The binder covers a stretch of the DUF2442 domain-containing protein where an exposed β-strand runs beside a patch of helical surface. It is a 94-residue minibinder, and it lays its own first strand along the target's, pairing backbone to backbone. Every structure and effect here is computed, not measured, and comes from comparing predicted interfaces.

Target sequence: MMKLLSCRFNMDTNRVEARFEDGTTLAIDCIAVENEYGNTPAQRAELDWLLYNKPLEYAQLVLGGEIEHYLSLGCDHGRLED

Starting binder: SPKYLPAYLRFPDPENGEEVEIPIPKMKSPEMREFVEEVIRLAREGKITPREAAEILREAAENAEDLEEAFRRFARSVSPKVIVRAFALILFLN

Predicted structure:
Amino acid sequence: MMKLLSCRFNMDTNRVEARFEDGTTLAIDCIAVENEYGNTPAQRAELDWLLYNKPLEYAQLVLGGEIEHYLSLGCDHGRLED
Amino acid sequence: SPKYLPAYLRFPDPENGEEVEIPIPKMKSPEMREFVEEVIRLAREGKITPREAAEILREAAENAEDLEEAFRRFARSVSPKVIVRAFALILFLN
């Protein structure tokens, strides 16, 4: 795998986009991720937290097929304290 | 789709410079991952078209547990040069 230049959530396309030095972009369809894995409000909130705060980890979990396992460990960021 | 990750690879087509997107199949085994990576590399290098790559990956997604069948479908869609390289990859994966 070539060098990663950037990884960010693109609000205009609803995709996490990882750009590589050879001009290739990996794009994650965040709506599709939530439709497939966000079965509860807490899970959807956790996925939202992840894509805004840790977009690279989000992409790695999606590519590795690990989102379901990640969400099973708890949704600590999917809760509002107030 | 149950056969695809919600993920795409986007790159300029080596032939005409237009941006193309190739859907990424679910990769249930290291052998499938290596096959998918090789098909994508061939498309990036212009040795197969992005359309051929997408078709090959679609066949692999449908037949993930039978790499020999995936290779046979691949061979029917691509030039002899690409067939030889893909066959060598499958042999290394066994």
């Amino acid at each position: 795998m070539m060098k990663l230049l950037s990884c960010r959530f693109n609000m205009d396309t609803n995709r996490v986009e990882a750009r590589f030095e050879d001009g290739t972009t990996l794009a994650i369809d965040c709506i599709a991720v939530e439709n497939e894995y966000g079965n509860t409000p807490a899970q959807r909130a956790e996925l939202d937290w992840l894509l805004y705060n840790k977009p690279l980890e989000y992409a790695q979990l999606v590519l590795g097929g690990e989102i379901e396992h990640y969400l099973s460990l708890g949704c600590d960021h999917g809760r509002l304290e107030d | 789709s149950p056969k695809y990750l919600p993920a795409y690879l986007r790159f300029p087509d080596p032939e005409n410079g237009e941006e193309v997107e190739i859907p990424i199949p679910k990769m249930k085994s290291p052998e499938m991952r290596e096959f998918v990576e090789e098909v994508i590399r061939l498309a990036r290098e212009g040795k197969i078209t992005p359309r051929e790559a997408a078709e090959i990956l679609r066949e692999a997604a449908e037949n993930a547990e039978d790499l020999e069948e995936a290779f046979r479908r691949f061979a029917r869609s691509v030039s002899p040069k690409v067939i030889v390289r893909a066959f060598a990859l499958i042999l290394f994966l066994n």

Mutations are always in the binder. Each variant is made from the reference, the best design so far, and is judged against it. The starting binder is the first reference.

## Variant 1: Y8T+R44W

Y8, in the binder's first strand, makes a backbone hydrogen bond with target A27. R44, in its first helix, forms a salt bridge with target D22. The variant ranks lower and is set aside. T8 keeps the backbone bond and binder A7 gains packing on target I28, but W44 finds no lasting partner. Losing the charge pair is a plausible cause, though the two mutations are not separated.

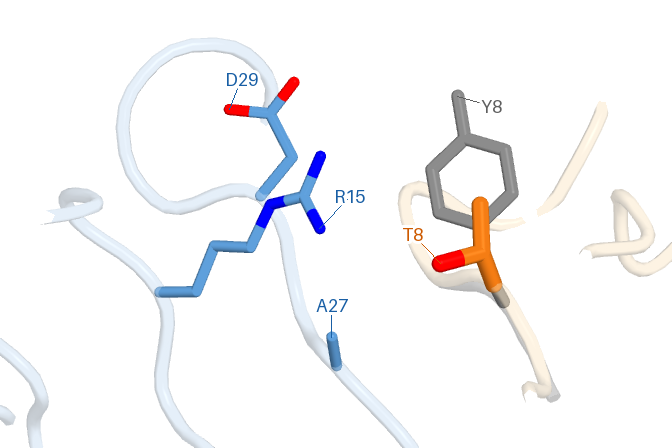
Y8T near target R15, A27 and D29, with the old side chain in gray, the new one in orange and target residues in blue. The close-ups each come from a single predicted structure, whose polar contacts are dashed; some don't hold up in repeat predictions, and the text doesn't count them.

## Variant 2: A7G+Y8I

Binder A7 sits in the first strand, just brushing target L26, A27, I28 and L63, while Y8 pairs with the backbone of A27. Predicted binding suffers badly, and the reference stays. The variant has no reliable pose, so there are no contacts to read. Glycine may loosen the pairing strand, but isoleucine could share the blame.

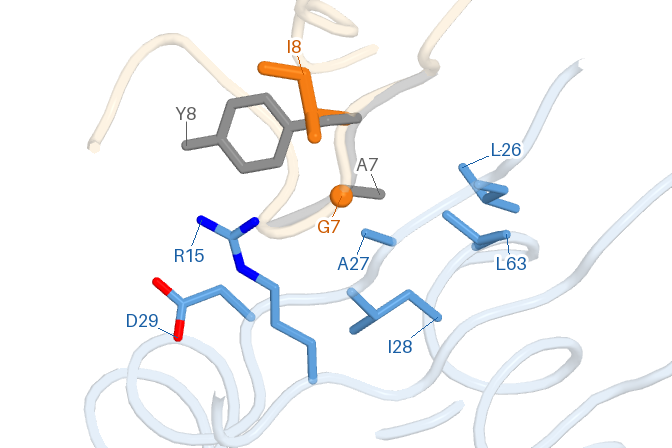
A7G and Y8I with target R15, L26, A27, I28, D29 and L63.

## Variant 3: L89G

L89 lies in the binder's third helix and has no persistent contact with the target. Replacing it is predicted to improve binding, and this variant becomes the reference. G89 makes no contact either, although binder P12 now packs against target T24. The effect is presumably indirect, perhaps a change in how the binder presents its strand, and the contacts do not establish how it arises.

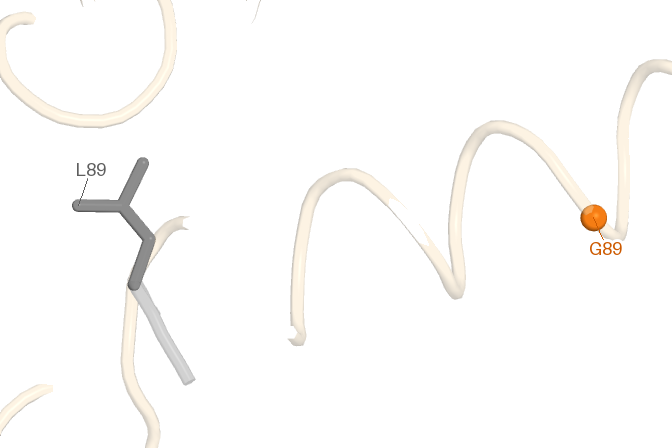
L89G, with the old binder laid onto the new pose and no target residue near enough to draw.

## Variant 4: R10V

Binder R10 hydrogen-bonds through its backbone to target T25, and its positive charge sits close to that of target R15. The ranking is essentially unchanged, so arginine stays. V10 keeps the backbone bond and removes the like-charge pairing. That repulsion apparently costs little, perhaps because long, flexible side chains can turn away from each other.

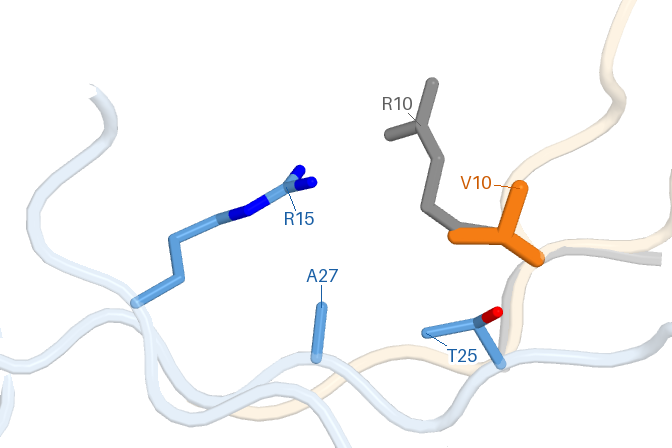
R10V beside target R15, T25 and A27.

## Variant 5: P12N

P12, in the binder's first strand, rests against target G23 and T24 in the reference. Asparagine here is predicted to impair binding and is not kept. N12 has no steady partner, and binder R33 loses a hydrogen bond to the backbone of target L63. Proline may help by restraining the local backbone as well as by touching the target.

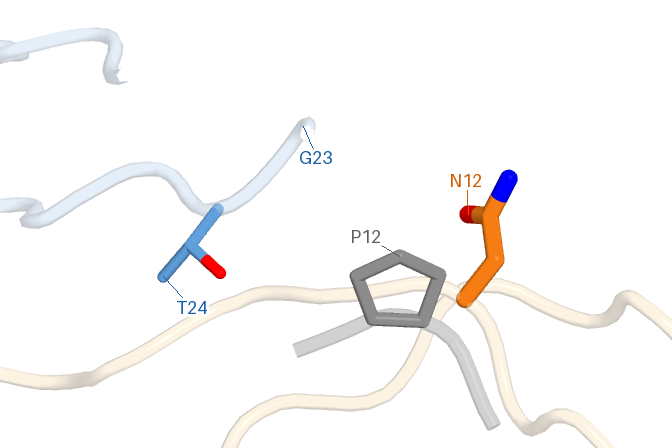
P12N beside target G23 and T24.

## Variant 6: A7V+P12L

Binder A7 lightly touches target L26, A27, I28 and L63, and P12 lies against G23 and T24. This pair ranks below the reference and is dropped. V7 packs on L26, I28 and L63, while L12 makes no stable contact. Elsewhere, binder L5 and R33 lose their contacts with target L63, and binder P6 comes away from V62. Valine may gain its packing at its neighbors' expense, although the proline replacement could also contribute.

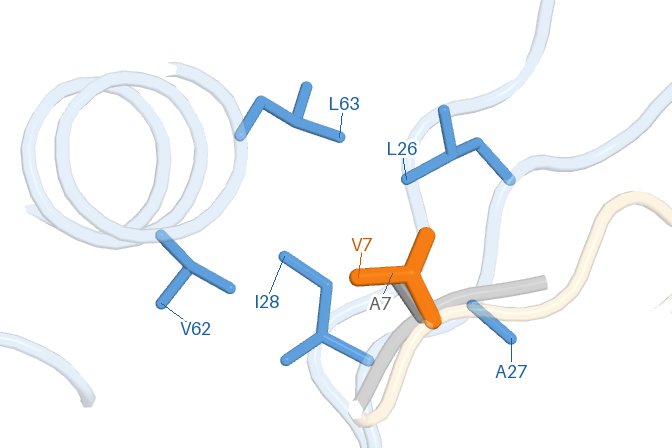
A7V among target L26, A27, I28, V62 and L63.

## Variant 7: L9V

L9, in the binder's first strand, packs against target T24 and L26. The variant ranks lower, and leucine stays. V9 only grazes T24, T25 and L26. Binder P12 loses its packing on G23 and T24, and binder R44 comes off target M2. Valine branches right next to the backbone, so it may seat this part of the binder differently.

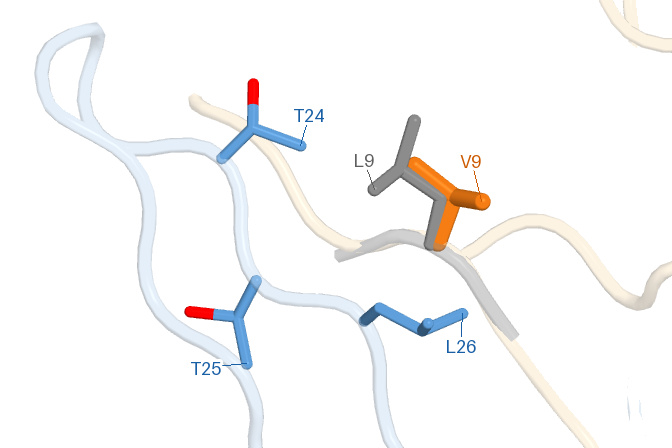
L9V facing target T24, T25 and L26.

## Variant 8: Y8L

The contact binder Y8 makes in this reference is its backbone hydrogen bond to target A27. Leucine leaves predicted binding about where it was and is not adopted. L8 makes the same bond, which suggests that the aromatic ring is dispensable in this design. It also makes the partner mutations more suspect in variants 1 and 2, though threonine and isoleucine need not behave like leucine.

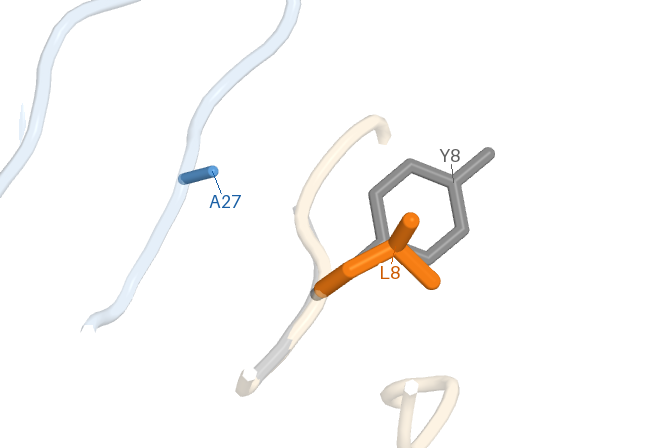
Y8L beside target A27.

## Variant 9: L9N

Asparagine replaces the binder leucine that packs on target T24 and L26. The variant ranks about level with the reference, which is retained. N9 only skims T25 and L26, and binder P12 again loses G23 and T24. Neither leucine's packing nor those proline contacts therefore seem essential. Valine's penalty may instead reflect its branching or the lost R44 contact with target M2, which survives here.

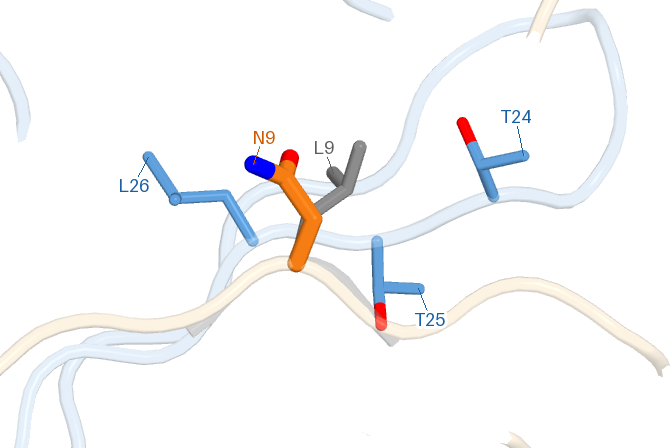
L9N facing target T24, T25 and L26.

## Variant 10: A7V

This time A7, with its light contacts to target L26, A27, I28 and L63, is mutated alone. The change is predicted to impair binding, so alanine remains. V7 packs on L26 and L63, but the losses of variant 6 recur: binder L5 and R33 leave L63, and P6 leaves V62. Valine alone is enough to cause them, probably by acting as a wedge that lifts the binder off the target's helical patch.

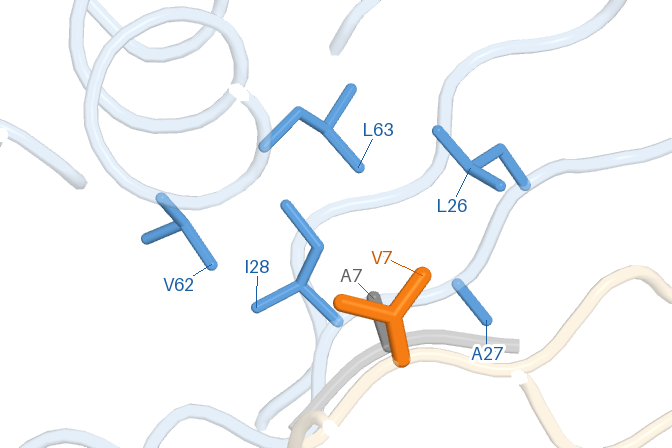
A7V on its own among target L26, A27, I28, V62 and L63.

## Variant 11: L5F+F11K

L5, in the loop before the binder's first strand, packs on target L63, and F11, within the strand, packs on T24. Together the mutations rank far lower and are discarded. F5 reaches both V62 and L63, and K11 hydrogen-bonds to the backbone of target D22. However, the packing at position 11 is gone, along with the contacts of binder P12 and the R33 bond to L63. Either extra bulk at position 5 or a charge replacing the ring at 11 could be responsible.

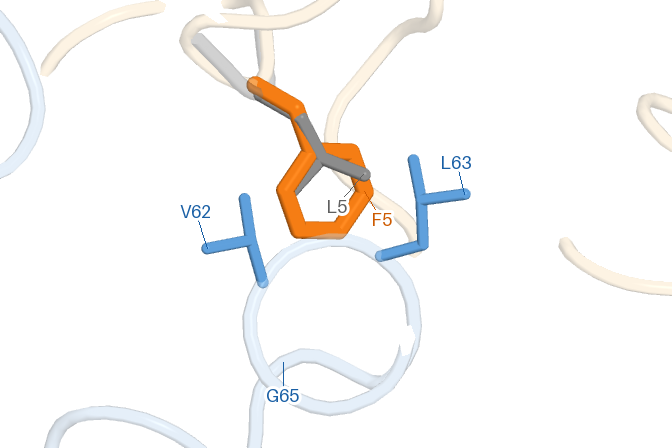
L5F against target V62, L63 and G65.

## Variant 12: P6F

Binder P6, just ahead of the first strand, makes a backbone hydrogen bond with target D29 and nestles against A32, V33 and V62. Phenylalanine is predicted to impair binding severely and is rejected. F6 keeps the backbone bond and still packs on A32 and V33, but it touches E36 in place of V62. The P12 contacts and the R33 bond to target L63 also disappear. This hydrophobic niche seems to suit proline's compact, rigid ring, with too little room for a large aromatic.

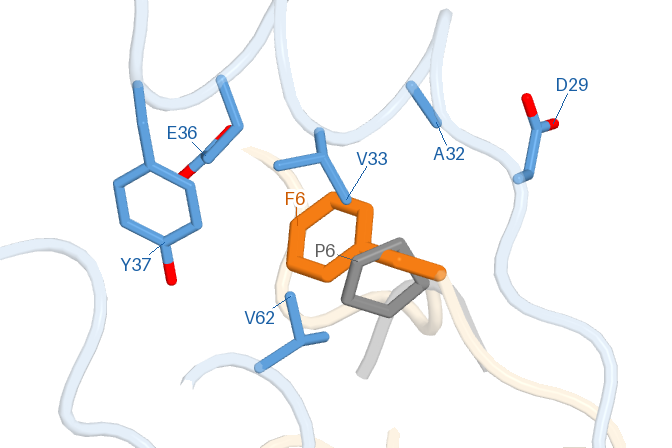
P6F among target D29, A32, V33, E36, Y37 and V62.

## Variant 13: L9H+I83P

Binder L9 packs on target T24 and L26, whereas I83 sits in a loop with no lasting target contact. The combination ranks higher and becomes the reference, carrying L89G with it. H9 packs on L26, P83 stays out of contact, and binder P12 loses G23 and T24. Histidine may offer L26 a flat face, or proline may stiffen its loop. The contacts give no clear explanation, and neither mutation can be credited alone.

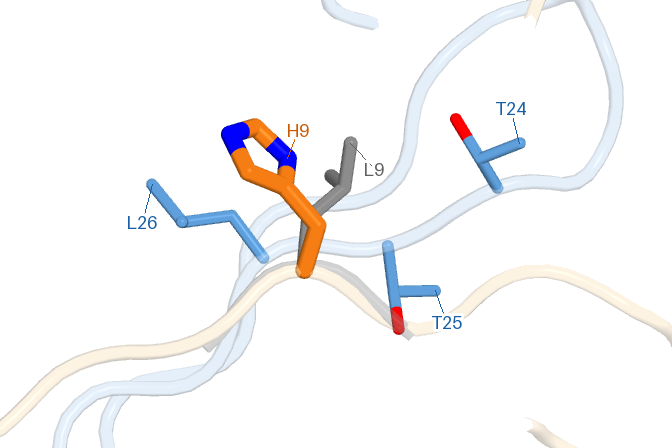
L9H facing target T24, T25 and L26.

## Variant 14: P6K+Y8N

Binder P6 bonds to the backbone of target D29 and packs on A32, V33 and V62. In the new reference, Y8 adds packing on A27 and a hydrogen bond to R15 to its backbone pairing. The variant ranks far lower and is not kept. No dependable pose emerges. Lysine would bring charge into a hydrophobic niche, and asparagine tends to favor strands less than tyrosine, so both may contribute.

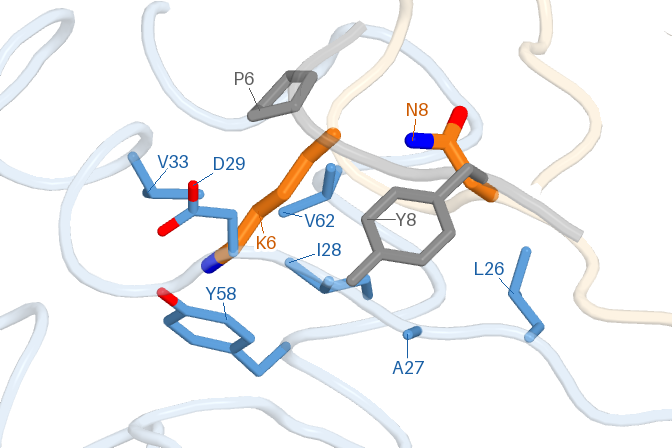
P6K and Y8N, laid onto the earlier design's pose, with target L26, A27, I28, D29, V33, Y58 and V62.

## Variant 15: T49S

T49 lies in a binder loop and makes no steady contact with the target. Serine makes no appreciable difference to predicted binding, and the reference stands. S49 is equally uninvolved, as one might expect of a conservative change away from the interface.

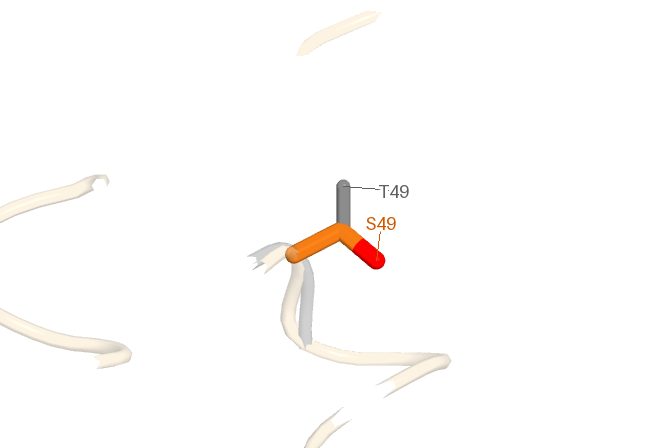
T49S, with no target residue close enough to show.

## Variant 16: A7M+F11L

Binder A7 now packs on target I28, and F11 on T24. A large drop in predicted binding follows, and both mutations are dropped. M7 reaches I28 and L63, while L11 has no steady contact. Binder E21 gains a salt bridge with target R15 and binder R44 packs on T24, but L5 loses L63, P6 loses V62 and Y8 loses R15. The L5 and P6 losses echo A7V and suggest crowding at position 7, though removing the F11 ring may matter too.

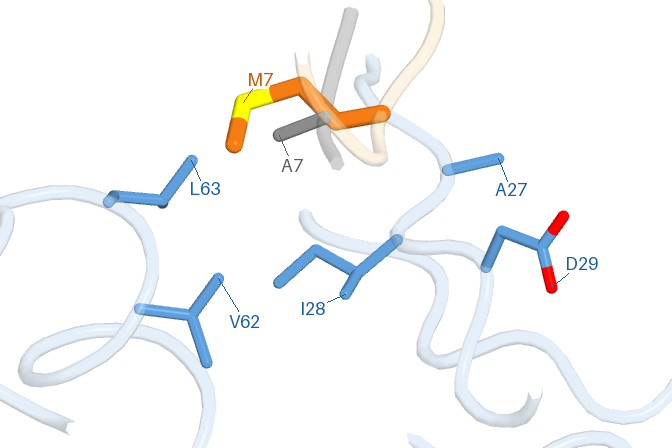
A7M among target A27, I28, D29, V62 and L63.

## Variant 17: P6Y+K26M

Binder P6 pairs with target D29 and fits against A32, V33 and V62, while K26, in a binder loop, forms a salt bridge with target E36. The variant falls far below the reference and is set aside. The pose shifts: Y6 keeps the backbone bond but packs only on A32, and M26 just brushes target G65. Binder E21 pairs with R15, but A7 loses I28, and Y8 loses its R15 bond and A27 packing. As with P6F, the ring is probably too large, and the missing salt bridge may add to the cost.

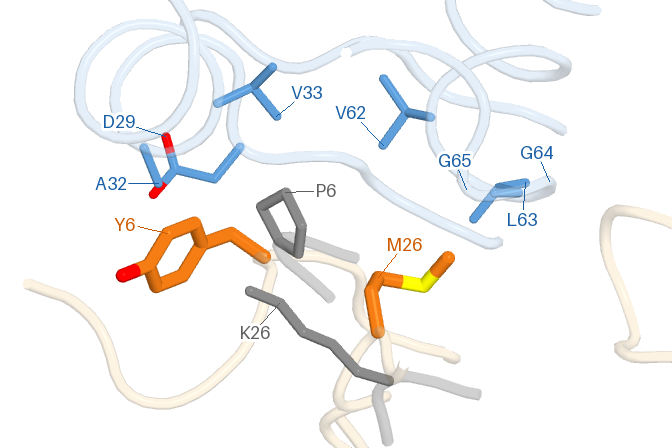
P6Y and K26M with target D29, A32, V33, V62, L63, G64 and G65.

## The best design and what the target wants

The best design is variant 13, which carries L9H+I83P+L89G. It ranks far above the starting binder, and its interface is predicted with confidence.

Final binder: SPKYLPAYHRFPDPENGEEVEIPIPKMKSPEMREFVEEVIRLAREGKITPREAAEILREAAENAEDLEEAFRRFARSVSPKVPVRAFAGILFLN

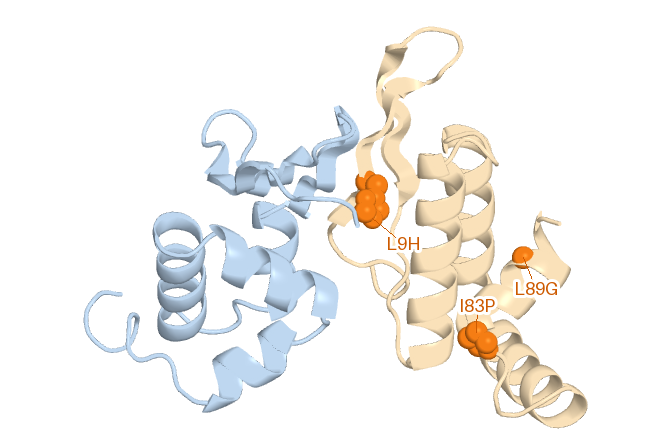
The final complex, with the target in pale blue, the binder in pale orange and the side chains that differ from the start as orange spheres.

The predictions favor a binder strand that pairs with the target's exposed one, through the backbones of binder positions 6, 8 and 10 and target D29, A27 and T25. The clearest side-chain preferences lie near the helical patch. Proline at 6 fits against target A32, V33 and V62, and alanine at 7 rests on I28, apparently leaving room for L5 to reach L63. Larger residues at 6 or 7 are the main thing to avoid, even when they add contacts, and glycine at 7 is suspect.

Farther along, the strand is more tolerant. Position 8 accepts leucine, although tyrosine reaches target R15 in the final design, and position 10 accepts valine. Position 9 works with leucine, asparagine or, alongside I83P, histidine, but valine is disfavored. Proline is preferred at 12, even though its packing is dispensable. F11 on target T24 looks worth keeping, though it was only replaced together with other mutations.

The same caution applies to the flanking salt bridges, binder K26 to target E36 and binder R44 to target D22. These persist in the best design, as does the bond from binder R33 to the backbone of target L63. Away from the interface, the predictions favor glycine at 89, so positions that make no steady contact with the target also deserve attention.